# Recognition of a Spiroplasma ribonuclease by a helical minibinder

The target was a ribonuclease from Spiroplasma, possibly a single domain of it: MDKANIFLDEKILIGTDEVGVGDFFGPLVVVACRVNIDDFVDKKILAQINDSKQLSDSKIYNIFEAIKEQVKYSVVIIENEKYNKIYDQVQNSHILKALGHNKALINLISNNPDFKNDKIVIDEFVNSKKYFSYLEKIKEPYIFQNITFCQKAESKYLAVACASIIARWHFLEKIKELETELKITLPLGASNDVKTLVRQYKKIHPDKAKTFIKMHFKDS

The starting binder had 94 residues: MRRRELLENNPELAEALKKVERAISLFMFWAREKIGAGASSVSFSQLGIEVNASNEEEFERGRRRLRRKVKRLRRRGVSPKAIVEIFNKFLDSQ

In silico complex, binder last:
């Protein structure tokens, strides 16, 4: 066993994670990522992935470039207008997360049917009963049942860590796209300074704000 | 000392300058919405700027003019925080 690999993964694992739930600006991004450890050509990248929560934007870009051809993954991007429309109906962001995770799994496995029996780990954001009940409430046409839910899974499972990194890369790219399209600067997070800016954009143009702001966050 | 090194050595200044850029972006967003709603021009009286724009190239000229005025204020010693307050007071009055 390579001592540089401290993750708990079996040889083959599917992991899922989401990015953007703590940001006023930008979408919700969910990634399902299948890792076969034997496909990793550069084992040095494993040490960099292990420290993913404290990675700078430049490190995220470097790691994404290194892993994107060594894993299979799917990306679900719930853009702001769709996010806000669904939230208005369900009043629960955890339902949006569950939708994203299930859609990412459907997409990954539909495009790669051989993966359907691989073990799946989801970074737990609600208990399993709530996860499945949310998907049934929104009448998802197919729901994967054999799922392991794990707290802090991105620090324990390489496939979840990879999903997290890929999700963050796509989230940052969508922020850049919004900044370019709208000709504005979009800070990350939900600090008091961000709340003030959000209130100002909502006051100026409430309908356009729905295209780049998650409207349900408390902004006061 | 190069600008990059100055900002790396003074994270509070770097953050304050980001807030100035956000204020400029917010003003330009407001101006676009006013002209889109039928105004032929908008004026930022505290900086003597008028934006007459019917297309994106004219908006970008207005943005560049605004940045030059902000740079001028900074050269005269006006703090980034005070510049942000000028933008906020103007927008609050609208």

The site comprised a target loop, K183 to P187, and a largely helical stretch from D193 to F212. It mixed nonpolar and aromatic side chains, such as I184, L197, Y201 and I204, with polar ones, such as T185, D193 and Q200. The binder faced it mainly through helix 2. Throughout, residues numbered up to 94 are the binder's, and higher numbers are the target's.

Nothing was measured experimentally; all structures and binding effects are computational predictions. Each design was made from, and compared with, the best one so far, called the parent.

## 1. F29Q

F29, on helix 2, lay among target residues I184, Y201, I204, H205, K208 and F212. Following F29Q, the complex was predicted to be far less stable. The variant could not be placed reliably on the target. A flexible, polar amide was probably a poor replacement for a phenyl ring in this largely hydrophobic pocket. The starting design remained the parent.

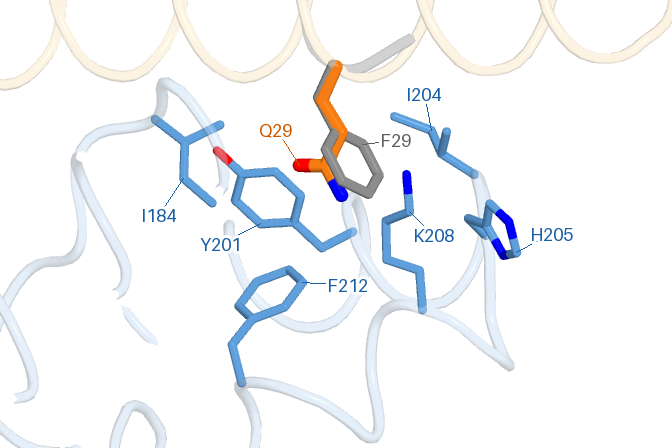
F29Q laid onto the parent's pose, with the old side chain gray, the new one orange, and target residues including I184, Y201 and F212 blue. Each close-up shows one of several predicted models, with close polar atoms joined by dashes; the discussion ignores those that don't recur across predictions.

## 2. R32Q and E56R

R32 on helix 2 and E56 on helix 3 both rested against the target's K183. With R32Q and E56R in place, predicted binding was much weaker than for the parent. Q32 only grazed L182, R56 scarcely reached K183, and the binder's S25 lost its hydrogen bond to T185. Reversing a negative charge beside a lysine may have been costly, although neither substitution was tested alone. Both were discarded.

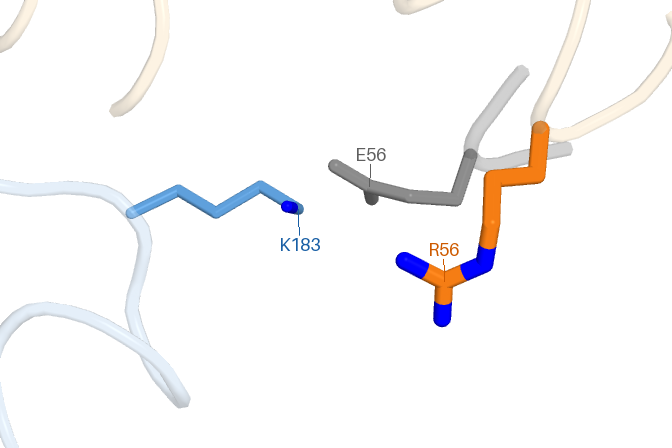
E56R beside the target's K183.

## 3. K19Y and R22W

On helix 2, K19 formed a salt bridge with the target's D193, while R22 lay across T185, P187 and L197. The K19Y/R22W variant was predicted to perform better than the parent.

Y19 leaned on D193 and hydrogen-bonded to it. W22 kept the arginine's partners and added D193 and V194. Nearby, S25 traded a hydrogen bond to T185 for one to Y201 and settled against T185. The rings plausibly covered this partly nonpolar surface better than flexible, charged chains had. The pair was carried forward.

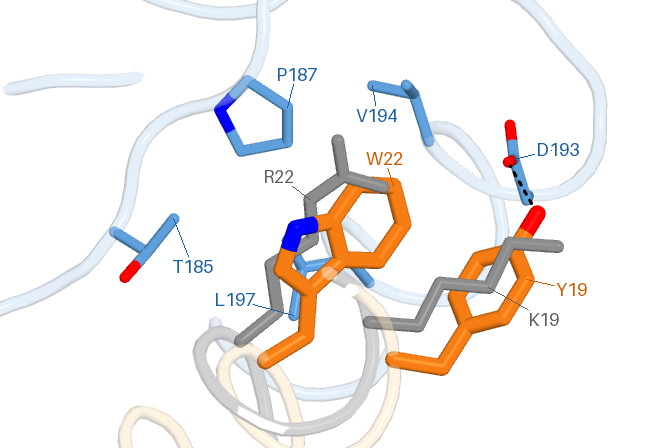
K19Y and R22W with target residues T185, P187, D193, V194 and L197.

## 4. S25V

S25, on helix 2, touched the target's T185 and hydrogen-bonded to its backbone and to Y201. S25V yielded a far looser binder in the prediction, with no dependable bound arrangement. Valine has no hydroxyl and is bulkier than serine, so it probably crowded polar groups that it could not satisfy. Serine was retained.

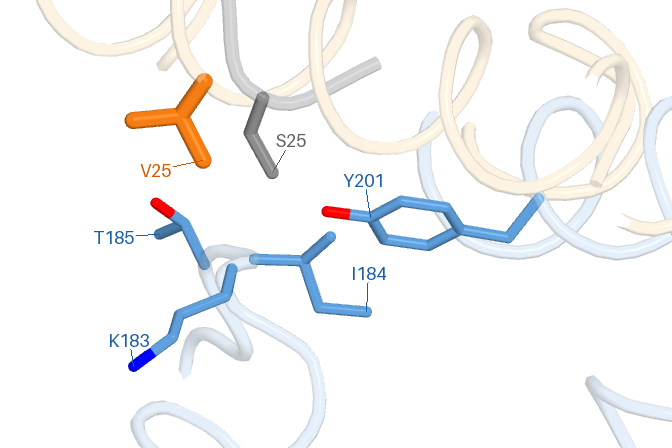
S25V laid onto the parent's pose, with target residues K183, I184, T185 and Y201.

## 5. L26V

L26, on helix 2, sat against the target's L197, Q200 and Y201. Following L26V, the modelled complex was much less stable, and the parent stood.

V26 reached only L197, and the binder shifted. Y19 gave up its hydrogen bond to D193 for one to S191 and met P187 and V194, while W22 lost contact with D193. Valine branches close to the backbone, which suits helices poorly and may have disturbed the seating of this one.

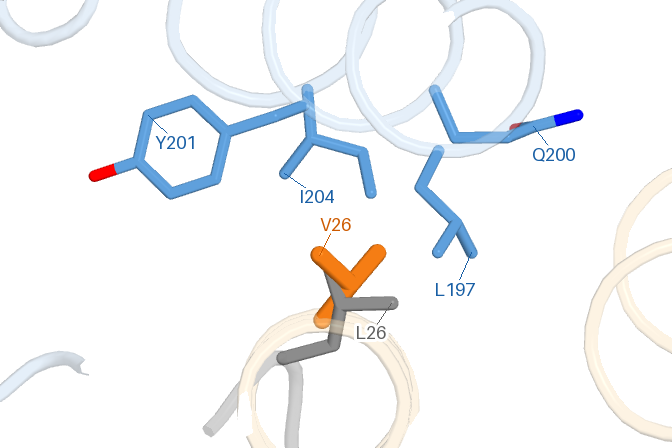
L26V with target residues L197, Q200, Y201 and I204.

## 6. L26A

The same leucine, in contact with L197, Q200 and Y201, was next replaced by alanine. With L26A in place, computed binding was stronger than for the parent, and the substitution was kept.

A26 touched only Q200, but the backbone of D92 on helix 4 gained a hydrogen bond to the target's K203. Alanine is small, unbranched and favorable to helices, and it may have allowed a fit that neither leucine nor valine permitted. Hydrophobic bulk alone did not explain the preference here.

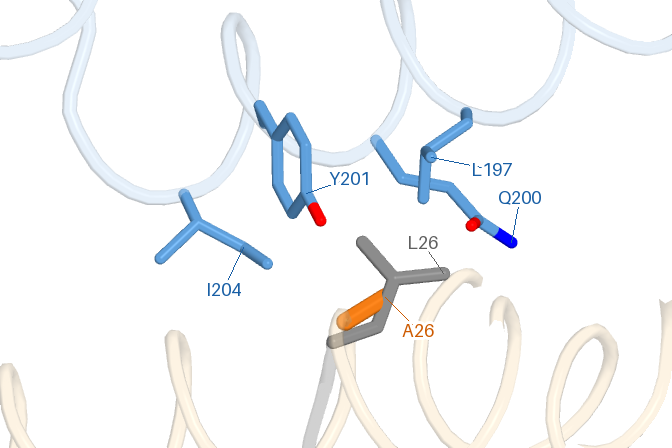
L26A with target residues L197, Q200, Y201 and I204.

## 7. S25D and N88Q

S25 bridged the target's T185 backbone and Y201, and N88 on helix 4 hydrogen-bonded to Q200. The S25D/N88Q variant was predicted to perform worse than the parent and was set aside.

D25 touched I184 and bonded to both the backbone and side chain of T185, but not to Y201. Q88 merely brushed T196 and Q200, and A26 exchanged its contact with Q200 for Y201. The lost bond to Q200 or the cost of partly burying a carboxylate could have been responsible.

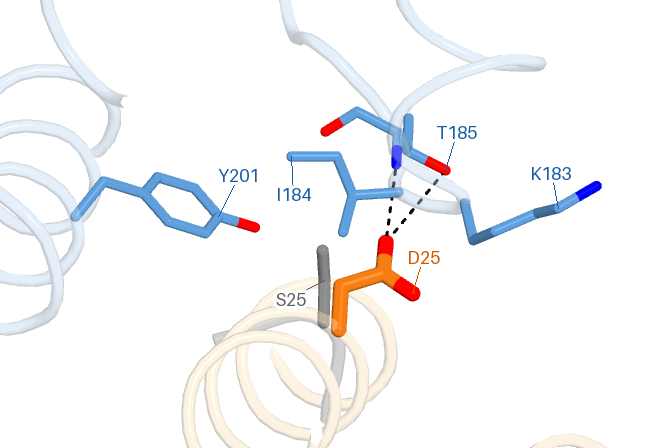
S25D with target residues K183, I184, T185 and Y201.

## 8. W22R

In the parent, W22 covered the target's P187, D193, V194 and L197. Restoring the original arginine through W22R yielded a looser predicted binder. R22 still met P187 and L197 and hydrogen-bonded to the D193 backbone, but no longer reached V194. This isolated change suggested that the patch preferred a ring to a flexible cation. The parent kept its tryptophan.

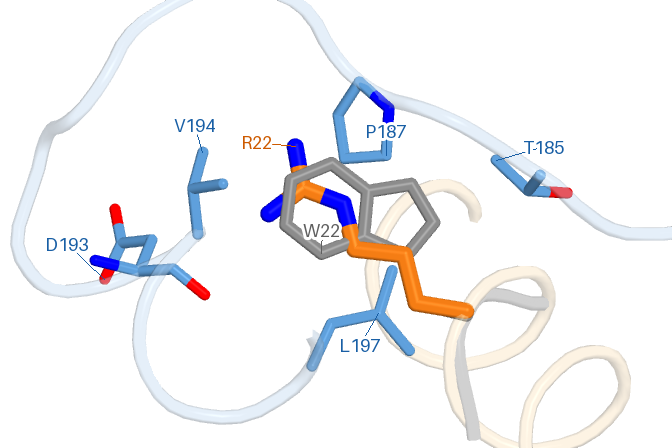
W22R with target residues T185, P187, D193, V194 and L197.

## 9. W22H and G62A

W22H altered the same ring over P187, D193, V194 and L197, while G62A replaced a helix 3 glycine that had no lasting contact with the target. Following these substitutions, the complex was predicted to be more stable, and this design became the parent.

H22 hydrogen-bonded to the backbone and side chain of T185 and nestled against T185, L186, P187 and L197. Y19 lost its hydrogen bond to D193 but gained contact with P187 and L197. S25 shifted its packing from T185 to I184 and released Y201. Histidine seemed to combine a flat packing surface with polar atoms suited to the loop. A62 also made no lasting contact, yet it may have steadied helix 3, so the gain could not be assigned to either change.

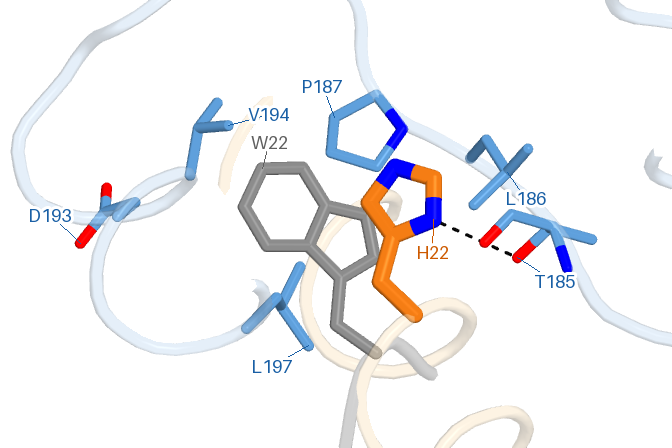
W22H with target residues including T185, L186, P187 and L197.

## 10. F29L

F29 still occupied the pocket lined by the target's I184, Y201, I204, H205, K208 and F212. With F29L in place, binding was expected to be far weaker than for the parent, and no trustworthy pose emerged. Since leucine is also hydrophobic, the pocket probably required the reach and flat shape of the ring. Phenylalanine stayed.

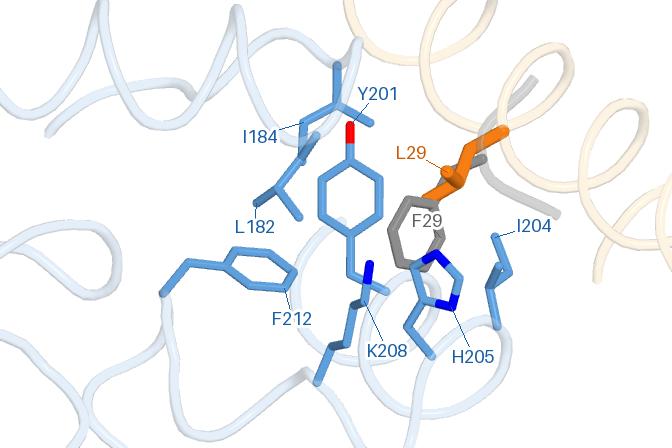
F29L with target residues including I184, Y201, I204 and F212.

## 11. L91F and S93A

On helix 4, L91 lay against the target's Q200, while S93 made no persistent contact. The L91F/S93A variant performed far worse than the parent in the prediction and was dropped.

F91 still met Q200, and A93 remained unengaged. The differences appeared elsewhere: Y19 left P187 and L197 and bonded to the D193 backbone, H22 lost its bond to the T185 backbone, and K18 and the acidic E15 approached D193. The larger ring may have tilted the binder, but the local contacts did not explain the loss.

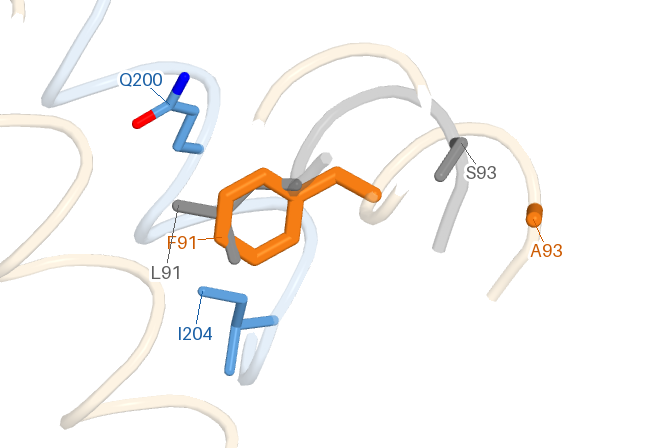
L91F and S93A with target residues Q200 and I204.

## 12. F29Y and Q94R

F29Y added a hydroxyl to the ring in the target's I184/Y201/F212 pocket, and Q94R changed the binder's last residue, which skimmed K203. Together they yielded a looser predicted binder, and neither was kept.

Y29 held the pocket contacts except F212, and R94 still only skimmed K203. Y201 lost a hydrogen bond with the A26 backbone and gained one with S25. The hydroxyl may have fitted poorly near F212, though a positive charge near K203 could also have contributed.

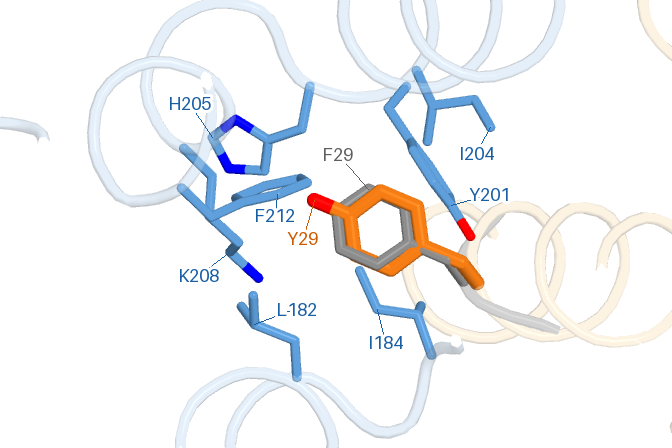
F29Y with target residues including I184, Y201, K208 and F212.

## 13. F29I and E33F

F29 filled its pocket, and E33, one helical turn along, shared its contacts with the target's I204 and H205. Following F29I and E33F, the computed complex was far less stable and had no well-defined arrangement. As with glutamine and leucine, removing the ring from position 29 was a likely cause, and a new ring at 33 did not rescue it. The parent was unchanged.

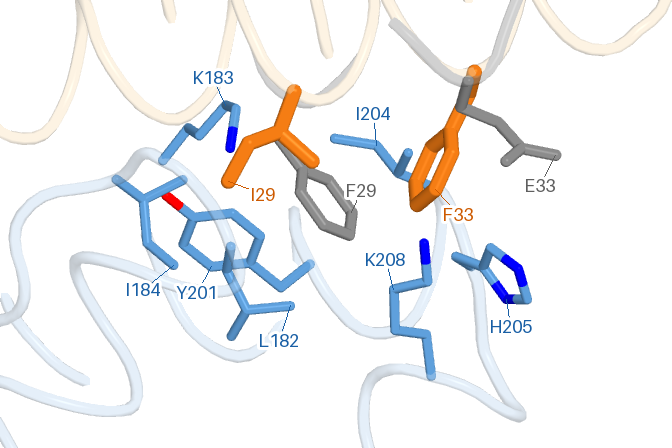
F29I and E33F laid onto the parent's pose, with target residues including I184, Y201, I204 and H205.

## 14. R32Y and E33Q

R32 rested on the target's K183, and E33 on I204 and H205. With R32Y and E33Q in place, modelled binding was much weaker, and both were discarded.

Y32 found no steady partner, and Q33 retained only H205. Y19 lost L197, and Y201 again bonded to S25 in place of the A26 backbone. The original charged side chains may have helped seat this end of helix 2, although their roles were not separated.

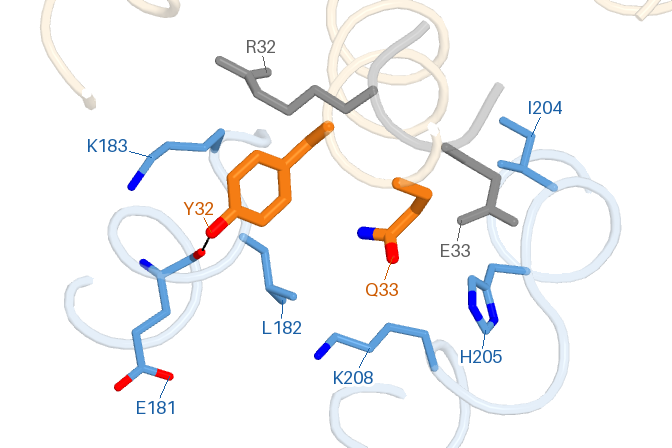
R32Y and E33Q with target residues including K183, I204 and H205.

## 15. Y19V and E33R

Y19 spanned the target's P187, D193 and L197, and E33 touched I204 and H205. The Y19V/E33R variant was predicted to perform far worse than the parent, which was retained.

V19 reached only D193, whereas R33 kept the glutamate's partners. H22 lost its packing against T185 and L186 and its bond to the T185 backbone, and new contacts by S25 and A26 did not compensate. Shortening residue 19 probably loosened the hold on the loop, while R33 may have been unfavorable near the target's K208.

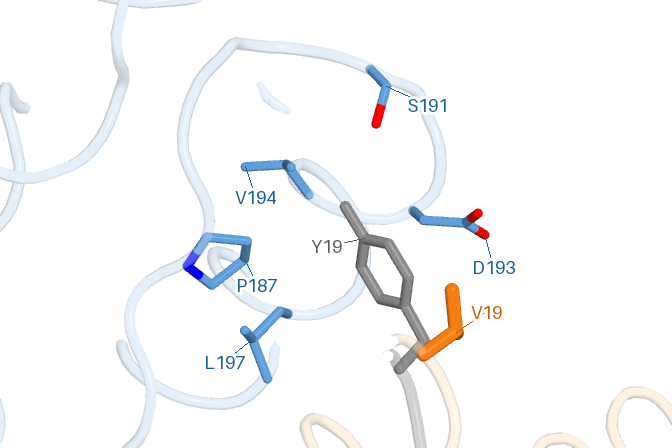
Y19V with target residues P187, S191, D193, V194 and L197.

## The final design and the target's preferences

Design 9 was the best overall, with predicted binding far better than at the start. It carried K19Y, R22H, L26A and G62A, and its interface was modelled with confidence.

Final sequence: MRRRELLENNPELAEALKYVEHAISAFMFWAREKIGAGASSVSFSQLGIEVNASNEEEFERARRRLRRKVKRLRRRGVSPKAIVEIFNKFLDSQ

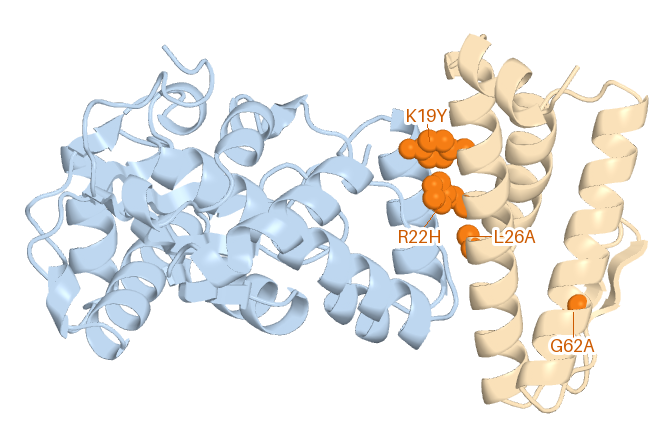
The final complex, with the target pale blue, the binder pale orange, and side chains that differ from the start as orange spheres.

The predictions favored an interface carried by helix 2, with phenylalanine at 29 in the pocket around the target's I184, Y201, I204 and F212. Along the target loop, they favored serine at 25 and a ring at 22, best of all histidine (tested only with G62A), both hydrogen-bonding to T185. Tyrosine at 19 covered P187, D193 and L197, and position 26 did best with a small alanine. At the margins, the best design kept R32 and E56 against K183, E33 against I204 and H205, and N88 and L91 against Q200.

The predictions disfavored losing the ring at 29, valine at 25 or 26, and arginine at 22. Paired substitutions also argued, less directly, against tyrosine at 29, a short side chain at 19, added bulk at 91, and new positive charges near the target's lysines.